# Shaping a minibinder for a SnoaL-like protein

The target is a SnoaL-like domain-containing protein from Mycosphaerellales, possibly one domain of a longer chain. Its site combines hydrophobic strand residues with polar loops and helix surfaces.

Target sequence: MSYTIENVEWMNVVSQDVKKLIQAFFSIADKPDPEAGQLWIDQVFSETGKLVVGEIVIEGAESIRNARKNAWNAIKARKHVVQRVYAGGSAGQDIMLHGIASSTIAANDETVDIPFAARFLLDQKTLQGFSPRALLYQVWADQSRLTEALKKSS

Starting binder, 90 residues: QSLTFPDDYTDAQKQQAIDLMLQAEPAFIKMLKSGSGVAEVKDADGNEYTATYKRNEDDEDFIDFSVEDEDGNKLSITAKILNVVSAMNV

The predicted pose of the binder on its target:
Amino acid sequence: MSYTIENVEWMNVVSQDVKKLIQAFFSIADKPDPEAGQLWIDQVFSETGKLVVGEIVIEGAESIRNARKNAWNAIKARKHVVQRVYAGGSAGQDIMLHGIASSTIAANDETVDIPFAARFLLDQKTLQGFSPRALLYQVWADQSRLTEALKKSS
Amino acid sequence: QSLTFPDDYTDAQKQQAIDLMLQAEPAFIKMLKSGSGVAEVKDADGNEYTATYKRNEDDEDFIDFSVEDEDGNKLSITAKILNVVSAMNV
Repeated sequence: MSYTIENVEWMNVVSQDVKKLIQAFFSIADKPDPEAGQLWIDQVFSETGKLVVGEIVIEGAESIRNARKNAWNAIKARKHVVQRVYAGGSAGQDIMLHGIASSTIAANDETVDIPFAARFLLDQKTLQGFSPRALLYQVWADQSRLTEALKKSS
Repeated sequence: QSLTFPDDYTDAQKQQAIDLMLQAEPAFIKMLKSGSGVAEVKDADGNEYTATYKRNEDDEDFIDFSVEDEDGNKLSITAKILNVVSAMNV
């Protein structure tokens, strides 16, 4: 346990491999890496995995790879801090969590902290092995404060 | 409804419009600040597009996004600003 999950309250039993999956997702999200989308494909998502944000669905390897291609123009630093994780479903495959997502605006170095909630739906076929995979990552956050900060930044 | 596409779009056209919309962050930021913005973007195959964001004339919570390739082929989508920001900041 190191990056974003070091001080998480685990409300249910979660395997180390599932904890590593959650850690991998957010550590990839927070590093300015041109390979970020490919890393999500290689390490996090199942073949049929998808990202969902409101009505926006990002599905398939090409779309996931491209989703992070230009993520670092306006934002120079990101950090997700996961606070609590709940695992449900008969195999612990349906995970809800919440935390704080921090974004630092490149233009003026302002950092905006946004509470978020997210869901991982894990592929049950992969839970008995050493490399669990997500069918779904879905996130909810009120981005109004970040939007206003971006609008006002110079 | 937070996304609107032209009536005759296939699922592939919808996904491509979303993908290109999310890649055009520089144009989106210009639109947030001044009402419109233009930038060049590429798809996964390296095809180049001119991407345009404009604040929607009827509802300021929305944007109109379009892309045009060098052959004049176009895709468009109308989307809520906050959903676009959320998707860019997964």

All structures and outcomes here are model predictions, so experiments might show something different. Each trial alters the reference, the best binder so far. Substitutions are always in the binder, and target residues are labelled as such.

## Trial 1: Q15->K + L82->Y + M88->D

Problem: Do these substitutions tighten or loosen binding?

Solution: They are predicted to loosen it greatly. Previously, Q15 in helix 1 hydrogen-bonds to the backbone of target V57, while in helix 3, L82 rests on target T147 and M88 grazes target R68 and R78. The variant cannot be placed reliably, so the cause stays unclear. The starting binder remains the reference.

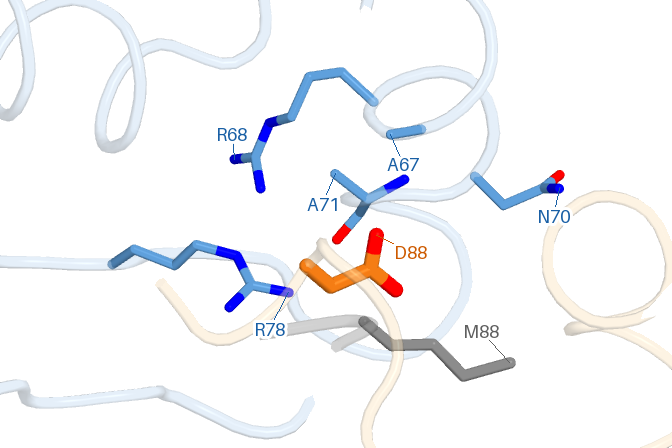
M88->D near target R68 and R78, with the old side chain gray, the new orange and target residues blue. Each close-up shows one of several predicted models, with close polar atoms joined by dashes; the text follows the consensus of the predictions, so the two can differ.

## Trial 2: A44->G + S86->A + V90->P

Problem: In your opinion, does affinity go up or down?

Solution: Up, the model predicts, and this becomes the reference. Terminal V90 lies against target Y137; proline instead hydrogen-bonds to it through the backbone and meets target L51 and R68. The rigid ring may settle the tail. Loop residue 44 eases off target E62 and position 86 stays marginal, but no substitution is isolated.

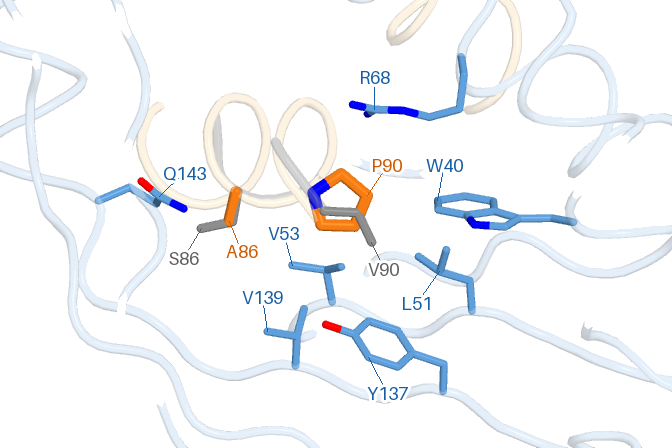
V90->P and S86->A near target L51, V53, R68, Y137 and Q143.

## Trial 3: L82->V + N83->D + V84->E

Problem: What is the net effect on binding?

Solution: A large predicted loss. In helix 3, V82 hardly reaches target T147. Positions 83 and 84, both skimming target I56 before, turn acidic, and D83 presses against target E55. Repulsion may explain why the binder's N-terminus loses its hydrogen bonds to that glutamate.

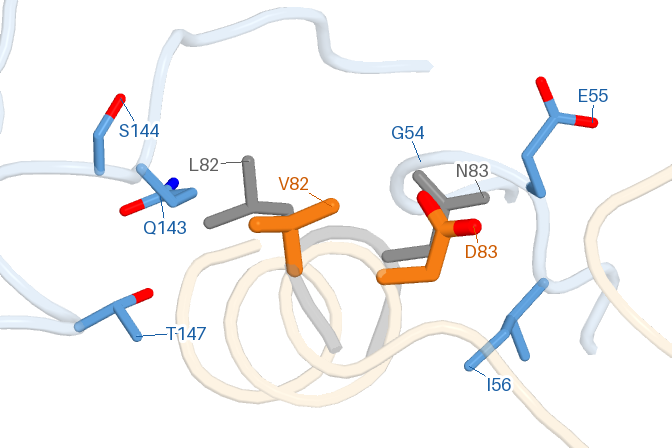
L82->V and N83->D near target E55, I56 and T147.

## Trial 4: Q15->E + L32->H + A87->P

Problem: How well does this variant bind?

Solution: Probably far less well, with no dependable modelled placement. In the reference, Q15 bonds to target V57, L32 in helix 2 brushes target L150, and A87 sits on target I56. Proline lacks a backbone NH and could distort helix 3.

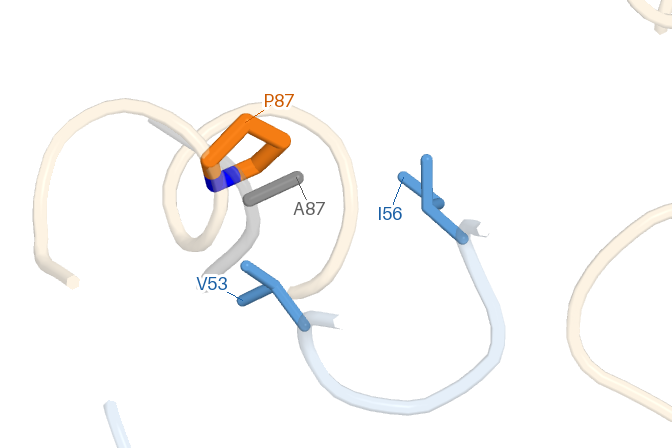
A87->P near target V53 and I56.

## Trial 5: L3->R + V85->H + M88->W

Problem: Is the hold on the target tightened or loosened?

Solution: Loosened, going by the prediction. Loop residue 3 gives up packing on target E55 and I56, keeping a hydrogen bond to the former. In helix 3, H85 adds a hydrogen bond to target T147 and W88 reaches target A71 and R78. Bonds lost from S2, Q15 and E25 may offset these additions.

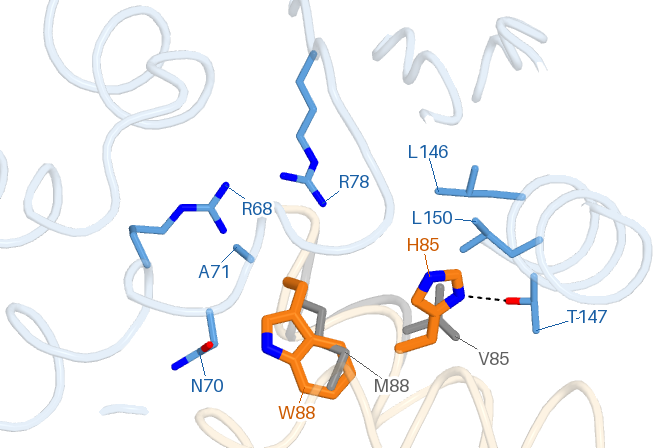
V85->H and M88->W near target A71, R78, L146 and T147.

## Trial 6: L3->I + L22->D + D45->Q

Problem: Would you say this pushes affinity up or down?

Solution: Sharply down, in the model. I3 still lies against target E55 and I56, and Q45 removes a like-charge pairing with target E62. In helix 1, however, D22 largely abandons leucine's contact with target I58. A charge facing that hydrophobic side chain is a plausible cost.

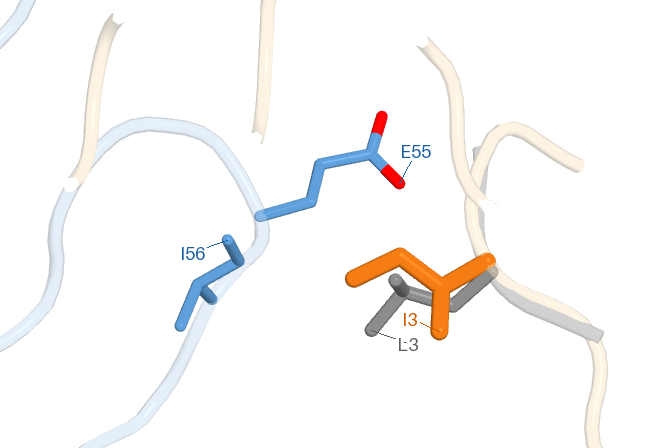
L3->I near target E55 and I56.

## Trial 7: Q23->S + V85->S + N89->Y

Problem: What do these substitutions do to binding overall?

Solution: A net loss is predicted. S23 keeps helix 1's backbone bond to target N70. S85 trades packing on target Q143, L146 and T147 for a hydrogen bond to the threonine. In the tail, Y89 reaches target I75, L146 and L150 but forfeits asparagine's bond to target R78. Either trade might be responsible.

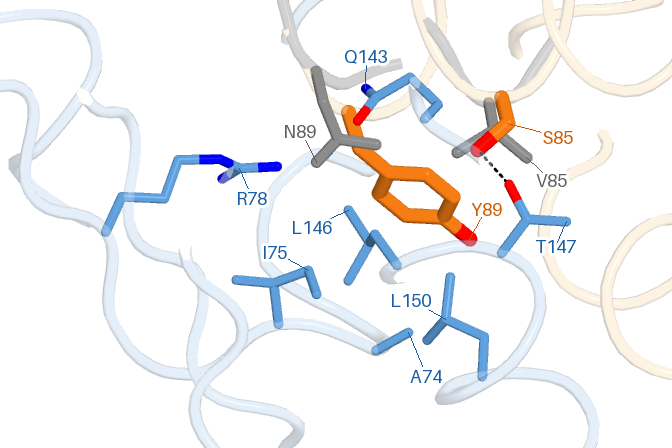
N89->Y and V85->S near target I75, R78, L146 and T147.

## Trial 8: Q15->Y + Q23->I + E25->R

Problem: How well is the binder expected to hold now?

Solution: Probably less well than before. Y15 loses the bond to target V57, while I23 adds contact with target N66 and K69. In helix 2, residue 25 shifts its hydrogen bonds from target N73 and A74 to target A67 and K69. Its positive charge lands near target R68, which may repel it.

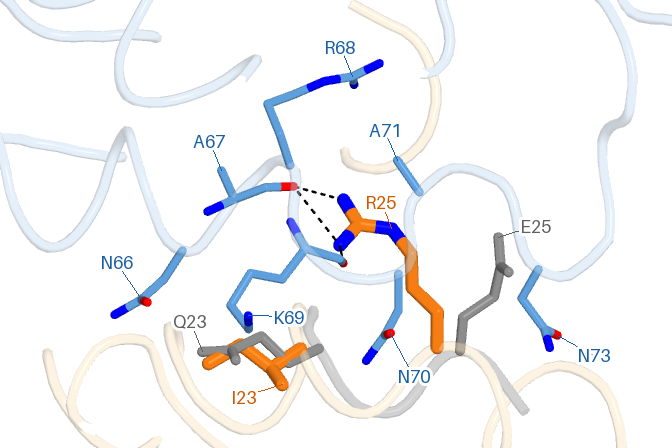
E25->R and Q23->I near target N66, R68, K69 and N73.

## Trial 9: Q1->S + E25->Y + P26->L

Problem: Does binding come out tighter or looser?

Solution: Much looser, by prediction. Position 1 stays peripheral. Y25 only skims the target loop to which glutamate hydrogen-bonds, while L26 leans on target N73 more than proline does. The aromatic ring may fit poorly here, though the contacts hardly explain so large a drop.

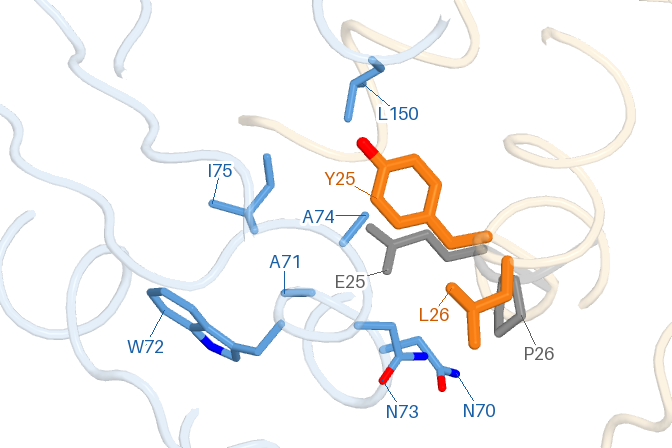
E25->Y and P26->L near target N70, N73 and A74.

## Trial 10: S2->E + E25->P + L82->T

Problem: Which way do you think affinity moves?

Solution: Neither direction, the model suggests, so the reference stays. E2 still hydrogen-bonds to target E55 despite their like charges. P25 replaces bonds to target N73 and A74 with packing on target N70, and T82 only grazes target T147. Those older contacts appear dispensable, perhaps because Q23 gains bonds to target N66 and N70.

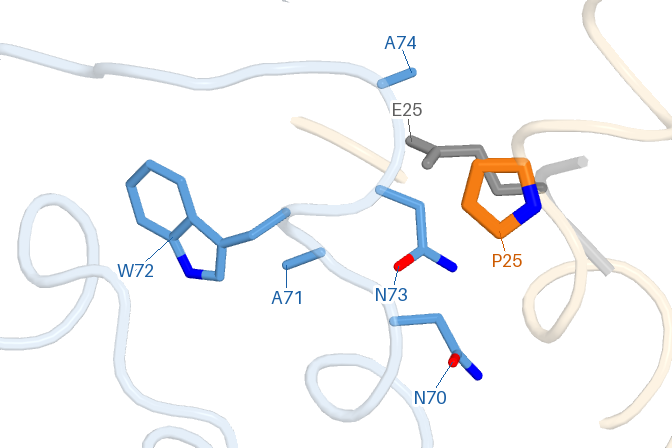
E25->P near target N70, N73 and A74.

## Trial 11: S2->G + D45->E + N83->I

Problem: What is the net result for binding?

Solution: A large computed loss. I83 fits more closely than asparagine against target E55 and I56, and loop residue 45 leaves target E62. G2 loses both of serine's hydrogen bonds to target E55, so flexible glycine may release an anchor.

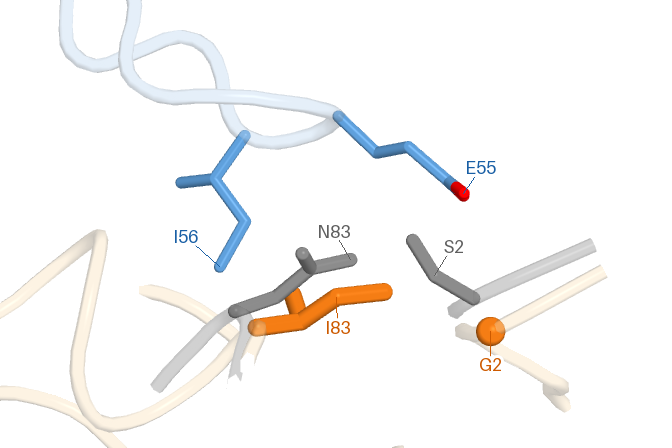
N83->I and S2->G near target E55 and I56.

## Trial 12: Y9->T + P26->V + N83->L

Problem: How well does the binder bind after these substitutions?

Solution: Probably better than before, and this predicted gain makes it the reference. Loop position 9 has no lasting target contact either way. V26 settles onto target N73 and L83 onto target I56, both previously faint contacts. Closer packing may outweigh the bonds lost from L3 and Q15, although the credit cannot be divided.

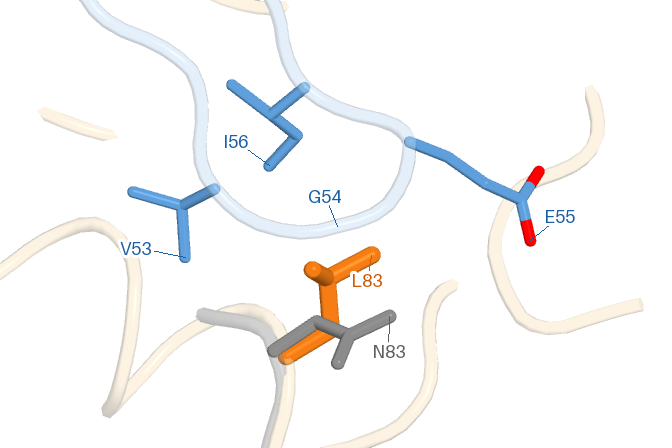
N83->L near target V53, E55 and I56.

## Trial 13: E25->S + K33->P + G44->D

Problem: Is binding tightened or loosened here?

Solution: Greatly loosened, as modelled. S25 keeps a hydrogen bond to target N73. P33 meets target S154 but drops lysine's contacts with target K151 and S153, and may bend helix 2. D44 forms a salt bridge with target R65, yet crowds acidic target E62, to which glycine's backbone bonds.

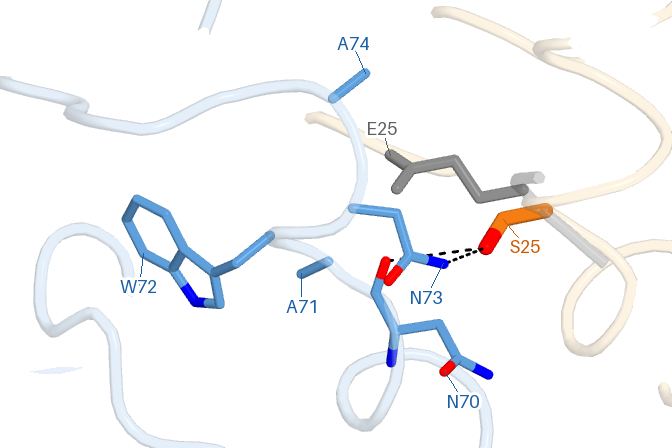
E25->S near target N70, N73 and A74.

## Trial 14: E25->W + I29->V + K33->Y

Problem: Up or down: what is your view on affinity?

Solution: Far down, according to the model. Helix 2 leaves target N73, A74, L150 and K151. W25 and V29 now meet target I56, while Y33 lies against target I58, N66 and A67. The binder has shifted, suggesting that this aromatic face does not suit its earlier seat.

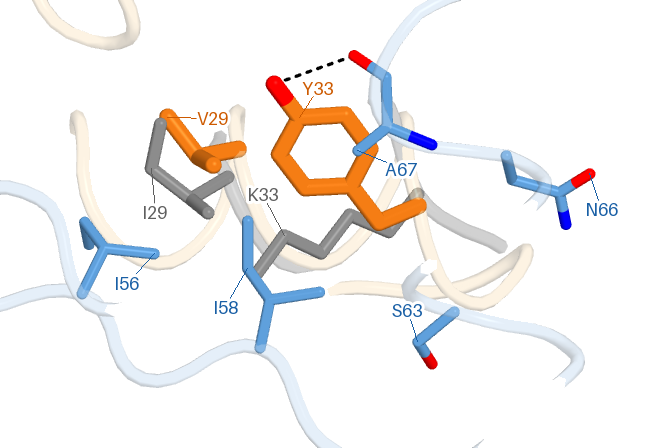
K33->Y and I29->V near target I56, I58 and N66, with the old binder laid onto the new pose.

## Trial 15: Q23->Y + V26->L + P90->W

Problem: On balance, what happens to binding?

Solution: A large loss is expected. Y23 moves from target N70 to target E62 and N66, and L26 loses target N73. W90 leaves target L51 and Y137 for target I56, N70 and A71. Tryptophan may be too bulky for the space that proline occupies.

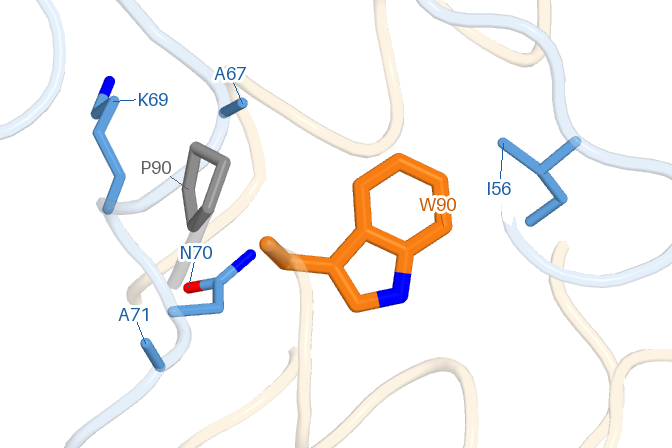
P90->W near target I56, N70 and A71, with the old binder laid onto the new pose.

## Trial 16: K42->Y + G44->A + P90->V

Problem: How well does this version bind?

Solution: Probably less well, the model says. Strand position 42 stays clear of the target. A44 replaces the backbone bond to target E62 with packing. V90 keeps the bond to target Y137 but swaps target L51 for target W40. Both restore starting residues, supporting the G44 and P90 pairing without separating their effects.

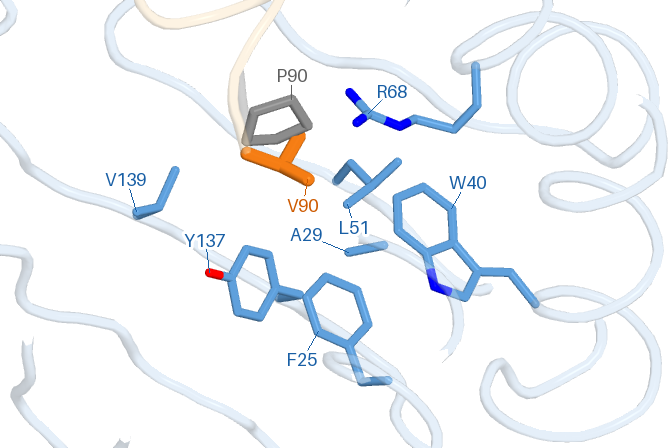
P90->V near target W40, L51 and Y137.

## The resulting design

The best predicted binder comes from trial 12 and carries Y9->T + P26->V + A44->G + N83->L + S86->A + V90->P.

Final sequence: QSLTFPDDTTDAQKQQAIDLMLQAEVAFIKMLKSGSGVAEVKDGDGNEYTATYKRNEDDEDFIDFSVEDEDGNKLSITAKILLVVAAMNP

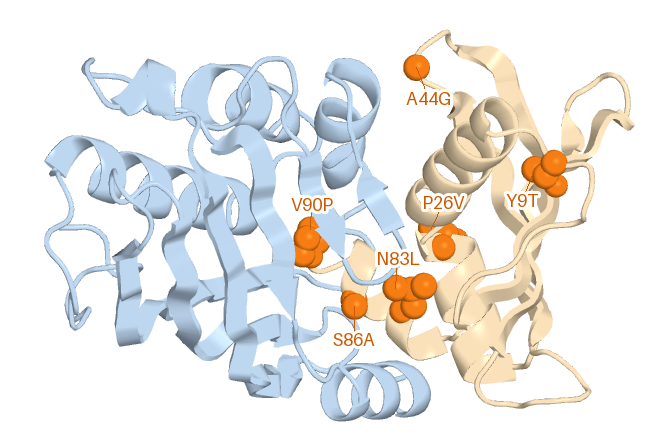
The final complex, with the target pale blue, the binder pale orange and side chains that differ from the start as orange spheres.

## What this target wants

Because substitutions come in groups, these preferences are inferences. The predictions favor aliphatic side chains along the interface: L22 on target I58, V26 on target N73, I29 on target A74 and L150, L83 and A87 on target I56, and V85 on target T147. They also favor flexible G44 beside target E62 and compact P90 at target L51 and Y137.

The favored polar contacts join S2 to target E55, K33 to target S153, and N89 to target R78. Position 25 works with glutamate and appears to tolerate proline.

The predictions argue against acids at 22, 44 and 83, glycine at 2, proline at 33 or 87, and bulky side chains at 25 and 90.